Engineer: Which surface does the binder cover? The target is a stress-response A/B barrel domain-containing protein from Rhizoctonia solani, possibly just one domain of it, and the binder is a 79-residue minibinder.

Target: MIIHFVLFKLKSQPGATQEQLDEFKKSARREIADALGKVPGPFVPMQFGAPLLTERTKDYDFALFARFKDRTALDAYAVSDEHTSVVNNVIRPRTELEETIDYDLEIPDDTW

Starting binder: SLEEMERVLIEVMAESDRTPESFREKAEEKAGELSSPKLREDFLDAVREGVEAGKEYPAPLQYYYAVKYALDQMRALAQ

The predicted pose of the binder on its target:
Amino acid sequence: MIIHFVLFKLKSQPGATQEQLDEFKKSARREIADALGKVPGPFVPMQFGAPLLTERTKDYDFALFARFKDRTALDAYAVSDEHTSVVNNVIRPRTELEETIDYDLEIPDDTW
Amino acid sequence: SLEEMERVLIEVMAESDRTPESFREKAEEKAGELSSPKLREDFLDAVREGVEAGKEYPAPLQYYYAVKYALDQMRALAQ
Repeated sequence: MIIHFVLFKLKSQPGATQEQLDEFKKSARREIADALGKVPGPFVPMQFGAPLLTERTKDYDFALFARFKDRTALDAYAVSDEHTSVVNNVIRPRTELEETIDYDLEIPDDTW
Repeated sequence: SLEEMERVLIEVMAESDRTPESFREKAEEKAGELSSPKLREDFLDAVREGVEAGKEYPAPLQYYYAVKYALDQMRALAQ
């Protein structure tokens, strides 16, 4: 089984108040989760979250966690039109895409 | 045909190291499986265009976008 683990930095808004920035980031998390959650590939629904504590997050403020049956399933998802459209139209406008950490690891299937 | 190029592309993906360089190198190795010189040239042109287009993305995504754009170019050339 493959775990697809991604950390995002959500974009800052120059000149925004803290309240405006918090609302932008809340909306960005919702929009990304809704769009990516519809992309086929994972064998169970993707999970998303904001950090519970921010002190050791290195400014990363949104994460996803996805489960793929194998490397072939992950690759098919990653190159799919559905996924690449969400990256270009939903994720890129809302994140510092160059800062994104994509950490994929293989674990035994009977763990999940 | 497009189907032949897509089949060879799937083999390339299965055998590459998920980097743009490994993708290009494996594609050059596998291009000989294509049935005609024109299909071979179209396949390799599409791969080269895809690798170049993928450079616009951060390193973790460059491989997947190289493959996606190569496939888009193969579809365009097959028309």

Analyst: A mostly helical face. The target's Arg71, Asp75 and Asp81 supply charge, Ala78, Val79, Val87 and Leu97 offer nonpolar patches, and Thr84, Asn88 and Arg92 add polar groups. The binder meets them mainly with helix 4 and two loops. All structures and outcomes here come from a prediction model, so real binding may differ.

Engineer: What do the loop swaps R18Y and Y57Q do together?

Analyst: They are predicted to be tolerated, with no real gain, so the starting design stays. Binder Arg18 forms a salt bridge with target Asp75 but lies against the like-charged Arg71. Tyrosine gives up both the bridge and the repulsion, and hydrogen-bonds to Arg71. Gln57 replaces Tyr57's hydrogen bond to target Asn88 with one to Arg92. Gains and losses may cancel.

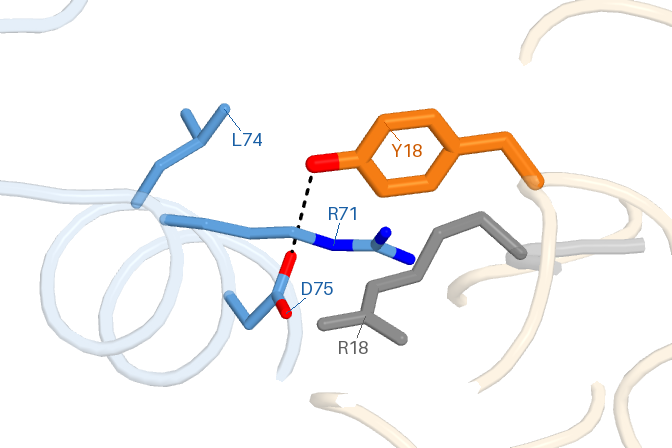
R18Y beside target Arg71, Leu74 and Asp75, with the old side chain gray, the new one orange and target residues blue. Each close-up shows one of several predicted models, with close polar atoms joined by dashes; the discussion ignores those that don't recur across predictions.

Engineer: How about R18A with K68D, in helix 4?

Analyst: That pair is predicted to weaken binding. The binder has no reliable placement, so I can only reason from the old contacts. Both swaps remove salt bridges, Arg18's with target Asp75 and Lys68's with target Asp81. Asp68 would also put one negative charge near another.

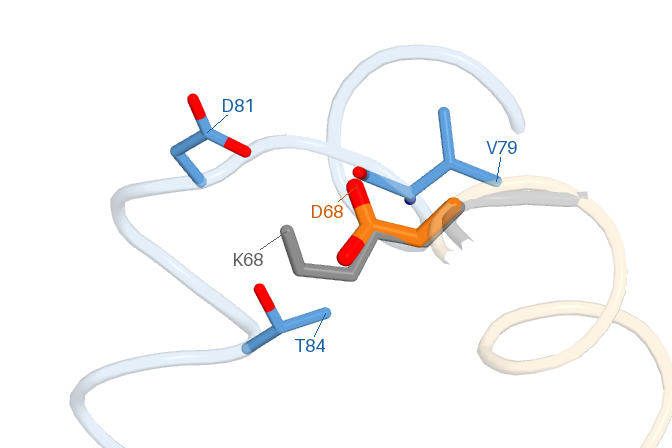
K68D overlaid on the earlier pose, with target Val79, Asp81 and Thr84.

Engineer: And M13V, in helix 1, with K68R?

Analyst: The prediction is that they are damaging, and the binding position becomes uncertain. Valine may be too short to reach target Val79 as Met13 does. Arginine keeps Lys68's charge but brings a broader tip toward target Asp81. Either could be responsible.

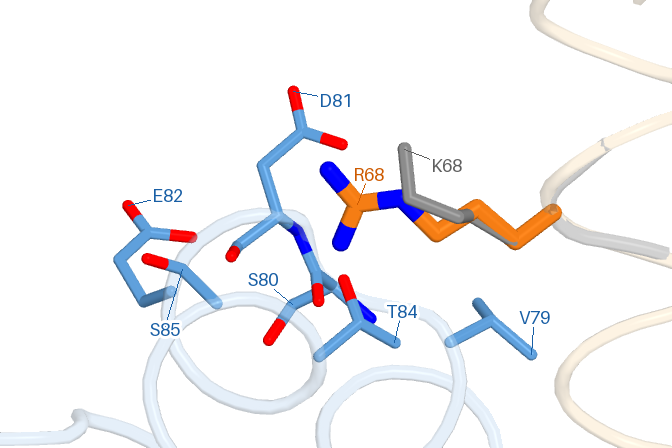
K68R overlaid on the earlier pose, near target Val79, Asp81 and Thr84.

Engineer: What happens with P60D and R75M, both in helix 4?

Analyst: Binding is predicted to weaken, with no dependable structure for the complex. Binder Pro60 only grazes target Thr100 and Asp102, and binder Arg75 grazes target Asp81. The swaps add a negative charge near one aspartate and remove a positive charge near the other, both plausibly unfavorable.

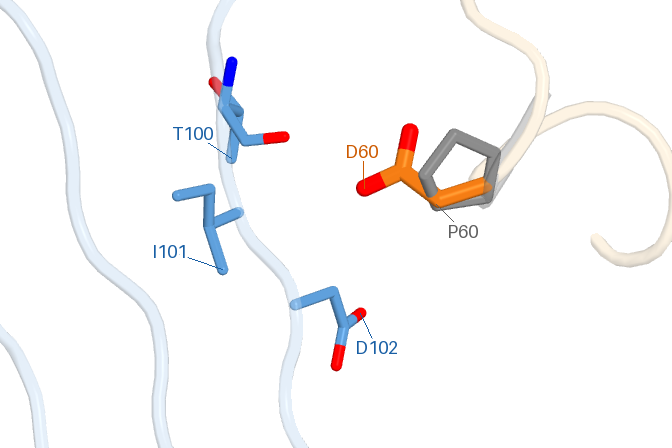
P60D overlaid on the earlier pose, with target Thr100, Ile101 and Asp102.

Engineer: What about Y64H alone, in the same helix?

Analyst: On this design it is predicted to be damaging. Binder Tyr64 hydrogen-bonds to target Asp75 and rests against Ala78 and Val79. The smaller histidine ring might hold that patch less well here, but the variant's placement is too uncertain to tell.

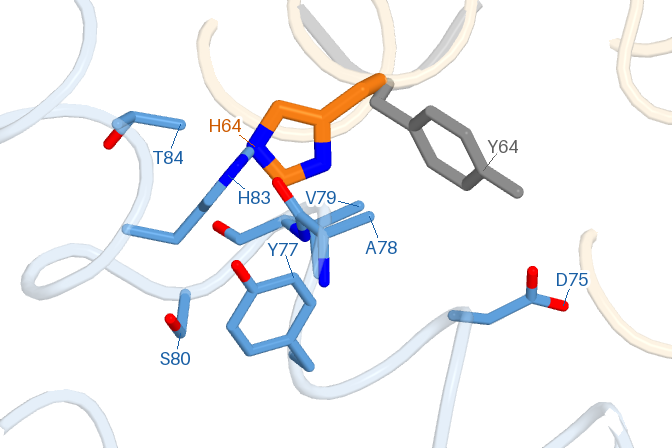
Y64H overlaid on the earlier pose, near target Asp75, Ala78 and Val79.

Engineer: Suppose R18E comes with L61Q, in helix 4.

Analyst: Weaker binding is predicted, without a clear docking position. Glu18 could attract target Arg71, but would repel Asp75, Arg18's partner. Gln61 puts a polar amide where leucine makes a hydrophobic contact with target Leu97.

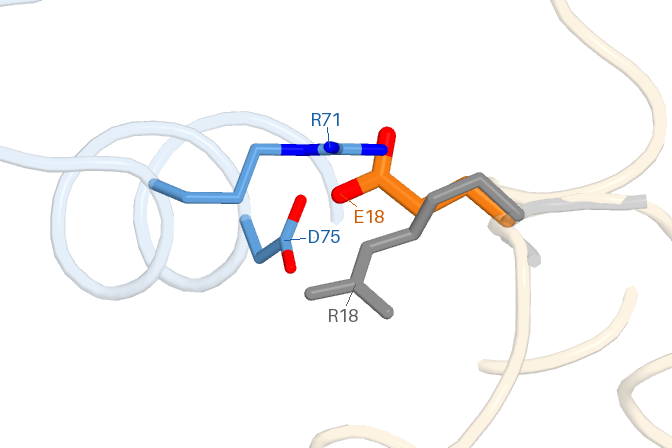
R18E overlaid on the earlier pose, with target Arg71 and Asp75.

Engineer: How does P60Y fare?

Analyst: It is predicted to strengthen binding, and becomes the best design so far. Where proline hardly reaches the target, tyrosine lays its ring against Thr100 and Asp102 and hydrogen-bonds to the backbone of Leu97. It seems to fill unused space while satisfying its hydroxyl. Binder Tyr65 also gains a hydrogen bond to target Asn88.

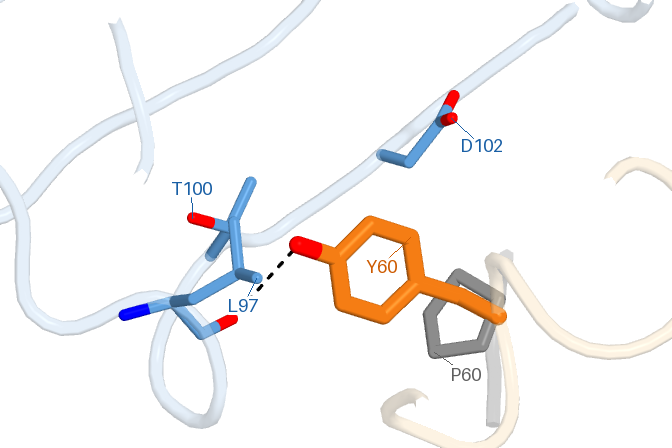
P60Y with target Leu97, Thr100 and Asp102.

Engineer: With Tyr60 in place, what do R18Y and Y64H do?

Analyst: Together they are predicted to be advantageous, and both carry forward into the best design so far. Binder Tyr18 touches and hydrogen-bonds to both target Arg71 and Asp75, without arginine's charge conflict. His64 keeps Tyr64's hydrogen bond to Asp75 and its contacts with Ala78 and Val79. Binder Lys68 now touches target Val79, while Met13 leaves it. Since Y64H alone hurts the starting design, its effect appears to depend on its surroundings, and neither swap can take sole credit.

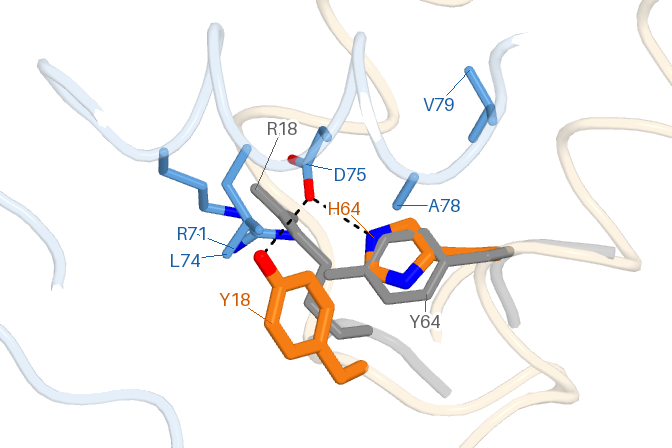
Y64H and R18Y with target Arg71, Asp75, Ala78 and Val79.

Engineer: From there, what of Y18F and Y60R?

Analyst: They are predicted to be severely damaging, leaving no trustworthy arrangement. Phe18 lacks the hydroxyl for bonding to target Arg71 and Asp75. Arg60 might pair with target Asp102, but gives up the ring that lies against it and Thr100.

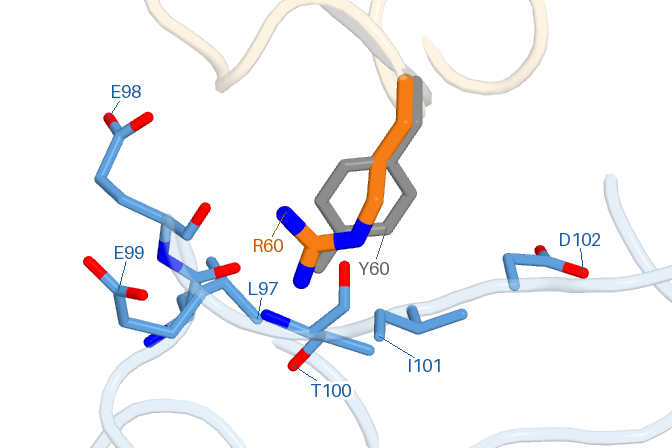
Y60R overlaid on the earlier pose, near target Leu97, Thr100 and Asp102.

Engineer: And K30L, in helix 2, with K68R?

Analyst: This variant is predicted to weaken binding greatly. Binder position 30 makes no lasting target contact with either side chain. Arg68 keeps the salt bridge to target Asp81 and adds hydrogen bonds to the backbone of Val79 and Ser80, but loses lysine's contact with Thr84. Binder Tyr65 also loses its hydrogen bond to that threonine's backbone.

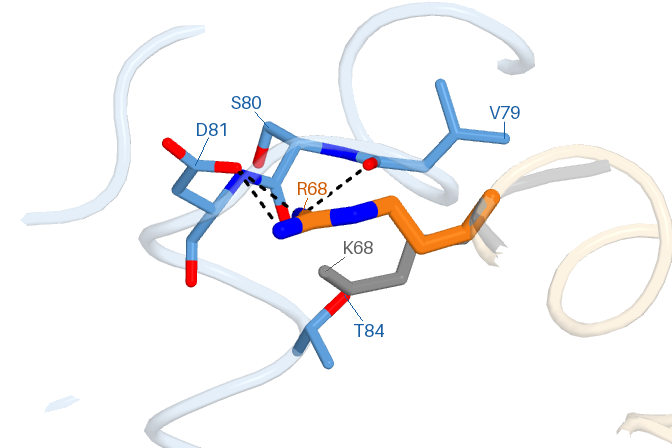
K68R with target Val79, Ser80, Asp81 and Thr84.

Engineer: What does K68R do by itself?

Analyst: It too is predicted to be very damaging, so the loss doesn't require K30L. Arg68 again holds target Asp81 and bonds to the Val79 backbone, while the same Thr84 contacts disappear. Slimmer lysine may fit better here, though the contacts don't fully explain so large a drop.

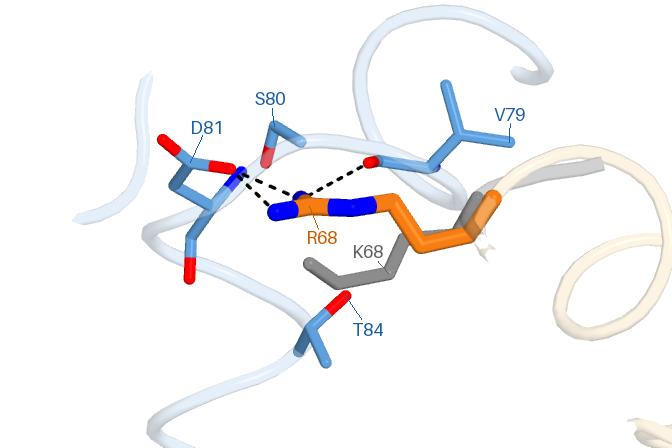
K68R among target Val79, Ser80, Asp81 and Thr84.

Engineer: How do Y18K and Y57L turn out?

Analyst: Much weaker binding is predicted, and the placement is unresolved. Lys18 would bring positive charge back beside target Arg71 and remove the ring. Leu57 cannot make Tyr57's hydrogen bond to target Asn88. Their effects can't be separated.

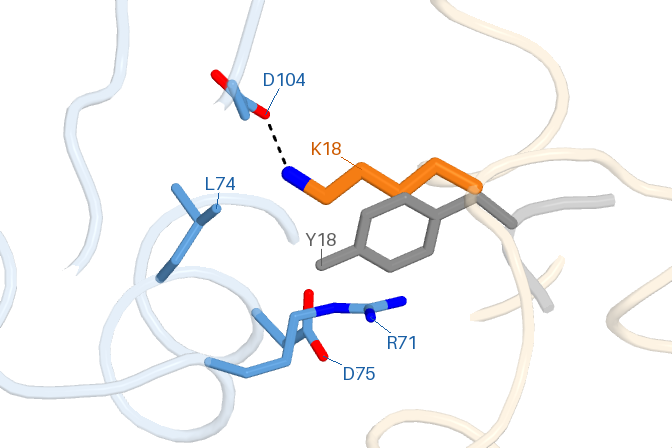
Y18K near target Arg71, Leu74 and Asp75.

Engineer: What about Y18G with Y60F?

Analyst: The pair is predicted to weaken binding sharply. Gly18 only brushes target Arg71, losing tyrosine's hydrogen bonds to it and Asp75, and may loosen the loop. Phe60 still covers target Thr100 and Asp102 and touches Leu97, but cannot bond to its backbone. Binder Tyr57 also leaves target Asn88. Ring contact at 60 is not enough to offset these losses.

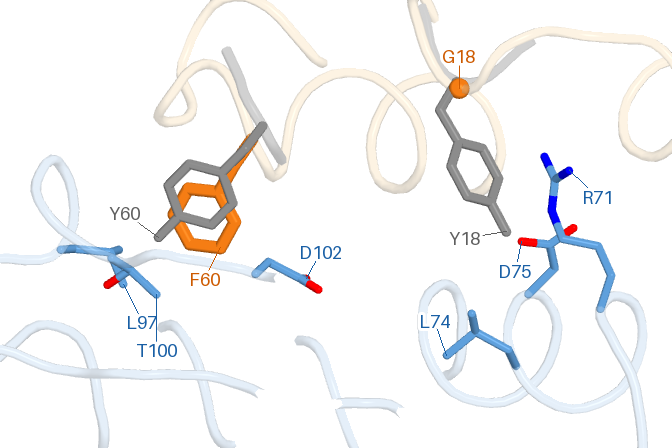
Y60F and Y18G with target Arg71, Asp75, Leu97, Thr100 and Asp102.

Engineer: And Y57H with Y63Q, in helix 4?

Analyst: They are predicted to be highly damaging, with no credible docking. Histidine may be too short to reach target Asn88 as Tyr57 does. Binder Tyr63 only skims target Arg71, so its contacts say little about glutamine's effect.

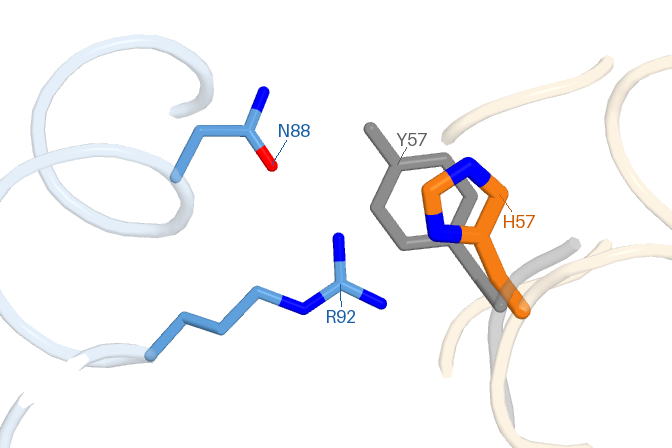
Y57H overlaid on the earlier pose, with target Asn88 and Arg92.

Engineer: What do Y57V and Y60K give?

Analyst: A large predicted weakening of binding, and no settled position. Valine is short and cannot hydrogen-bond to target Asn88. Lysine offers a charge to target Asp102, but no flat ring to cover it and Thr100.

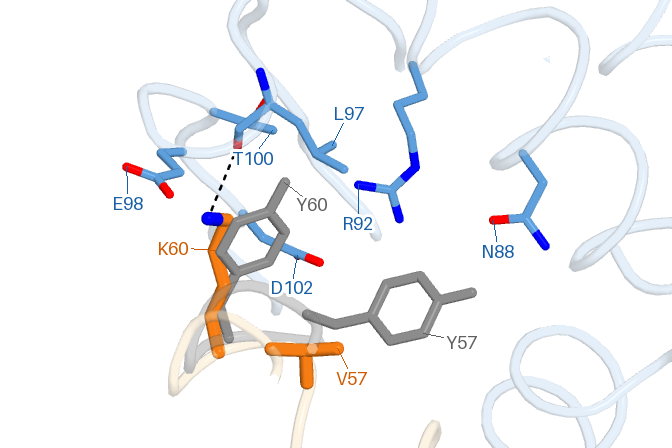
Y60K and Y57V near target Asn88, Arg92, Leu97, Thr100 and Asp102.

Engineer: And Y57K on its own?

Analyst: That swap is predicted to be strongly damaging, with the complex poorly defined. It removes the ring lying against target Asn88 and brings positive charge near Arg92. Repulsion is plausible, since neutral glutamine is tolerated here in an earlier pair.

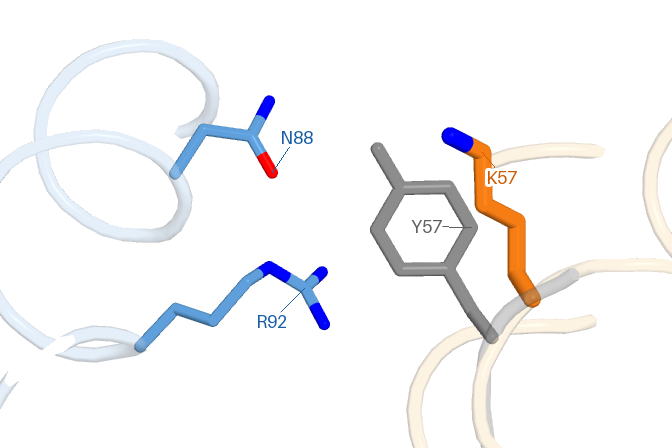
Y57K with target Asn88 and Arg92.

Engineer: How about the loop swaps S16E and P58L?

Analyst: Binding is predicted to weaken considerably, and no placement is convincing. Binder Ser16 bonds to target Arg71 through its backbone, which glutamate could in principle preserve. Binder Pro58 nestles against target Leu97 and Glu98, and leucine would change both that fit and the loop's stiffness.

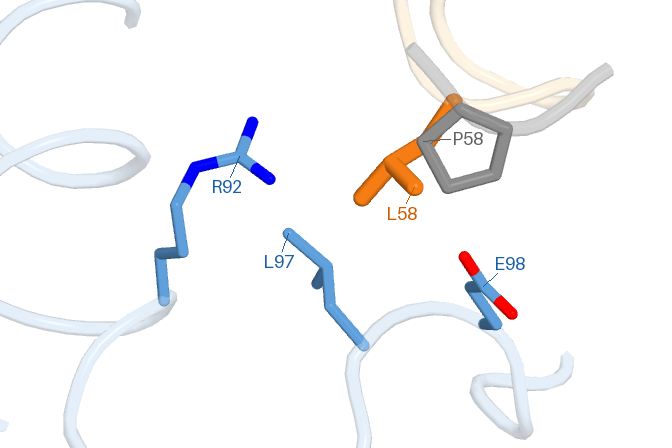
P58L with target Arg92, Leu97 and Glu98.

Engineer: What does P58N do alone?

Analyst: It is predicted to be very damaging, again without a reliable structure. Asparagine puts a polar group by target Leu97 and frees the backbone. As both variants lacking Pro58 fare badly, its compact, rigid ring probably shapes the approach to helix 4.

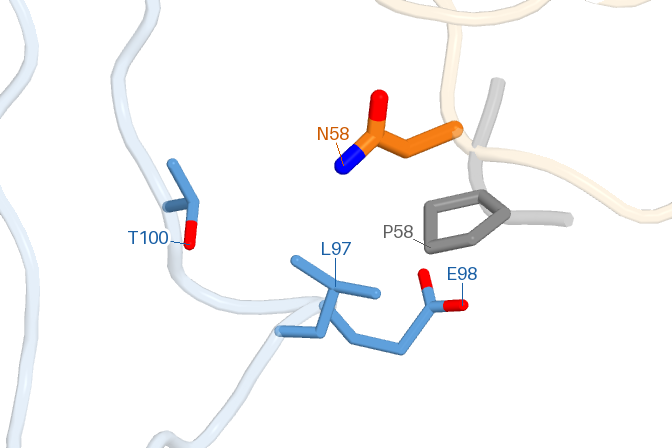
P58N with target Leu97, Glu98 and Thr100.

Engineer: And Y57W with L61M?

Analyst: These are predicted to strengthen binding, and both are kept. Trp57 gives up the hydrogen bond to target Asn88 and spreads across Val87, Arg92 and Leu97. Met61 retains leucine's contact with Leu97. Broader nonpolar coverage may outweigh the lost polar contacts, including binder Tyr65's bond to the target Thr84 backbone, but neither swap is isolated.

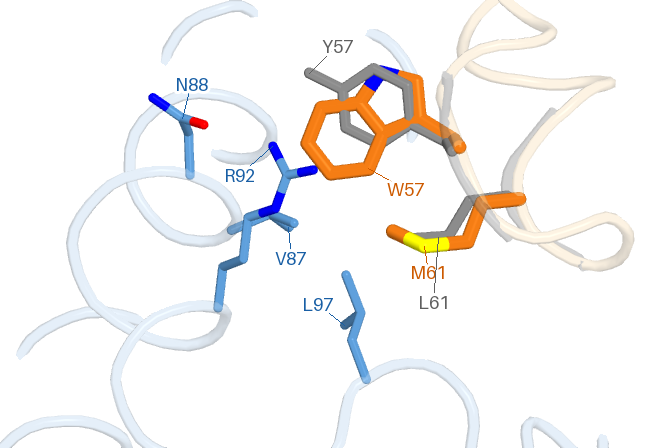
Y57W and L61M with target Val87, Asn88, Arg92 and Leu97.

Engineer: Which design is best overall?

Analyst: That one, carrying R18Y, Y57W, P60Y, L61M and Y64H. It is predicted to bind far better than the start, with a confidently modelled interface.

Final binder: SLEEMERVLIEVMAESDYTPESFREKAEEKAGELSSPKLREDFLDAVREGVEAGKEWPAYMQYHYAVKYALDQMRALAQ

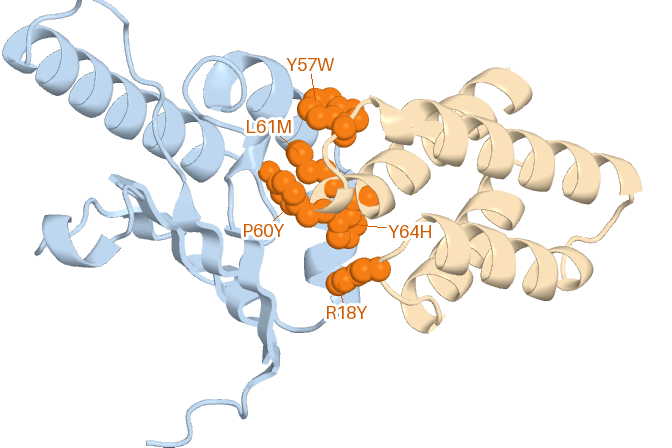
The whole final complex, with the target pale blue, the binder pale orange and side chains that differ from the start as orange spheres.

Engineer: So what does this target want from a binder?

Analyst: The predictions favor neutral rings that can hydrogen-bond at its charged patches: binder Tyr18 across target Arg71 and Asp75, and Tyr60 over Thr100 and Asp102, reaching the Leu97 backbone. Around target Leu97 they favor nonpolar bulk and a rigid loop, from binder Trp57, Pro58 and Met61. Binder His64 suits target Asp75, Ala78 and Val79, though it is favored only alongside Tyr18 and Tyr60. Binder Lys68 pairs with target Asp81 while touching Val79 and Thr84.

The clearest swaps to avoid are arginine at binder position 68, lysine at 57 and asparagine at 58. With less certainty, because they come in pairs, the predictions also disfavor replacing Tyr18 or Tyr60 and placing acidic side chains opposite the target's aspartates.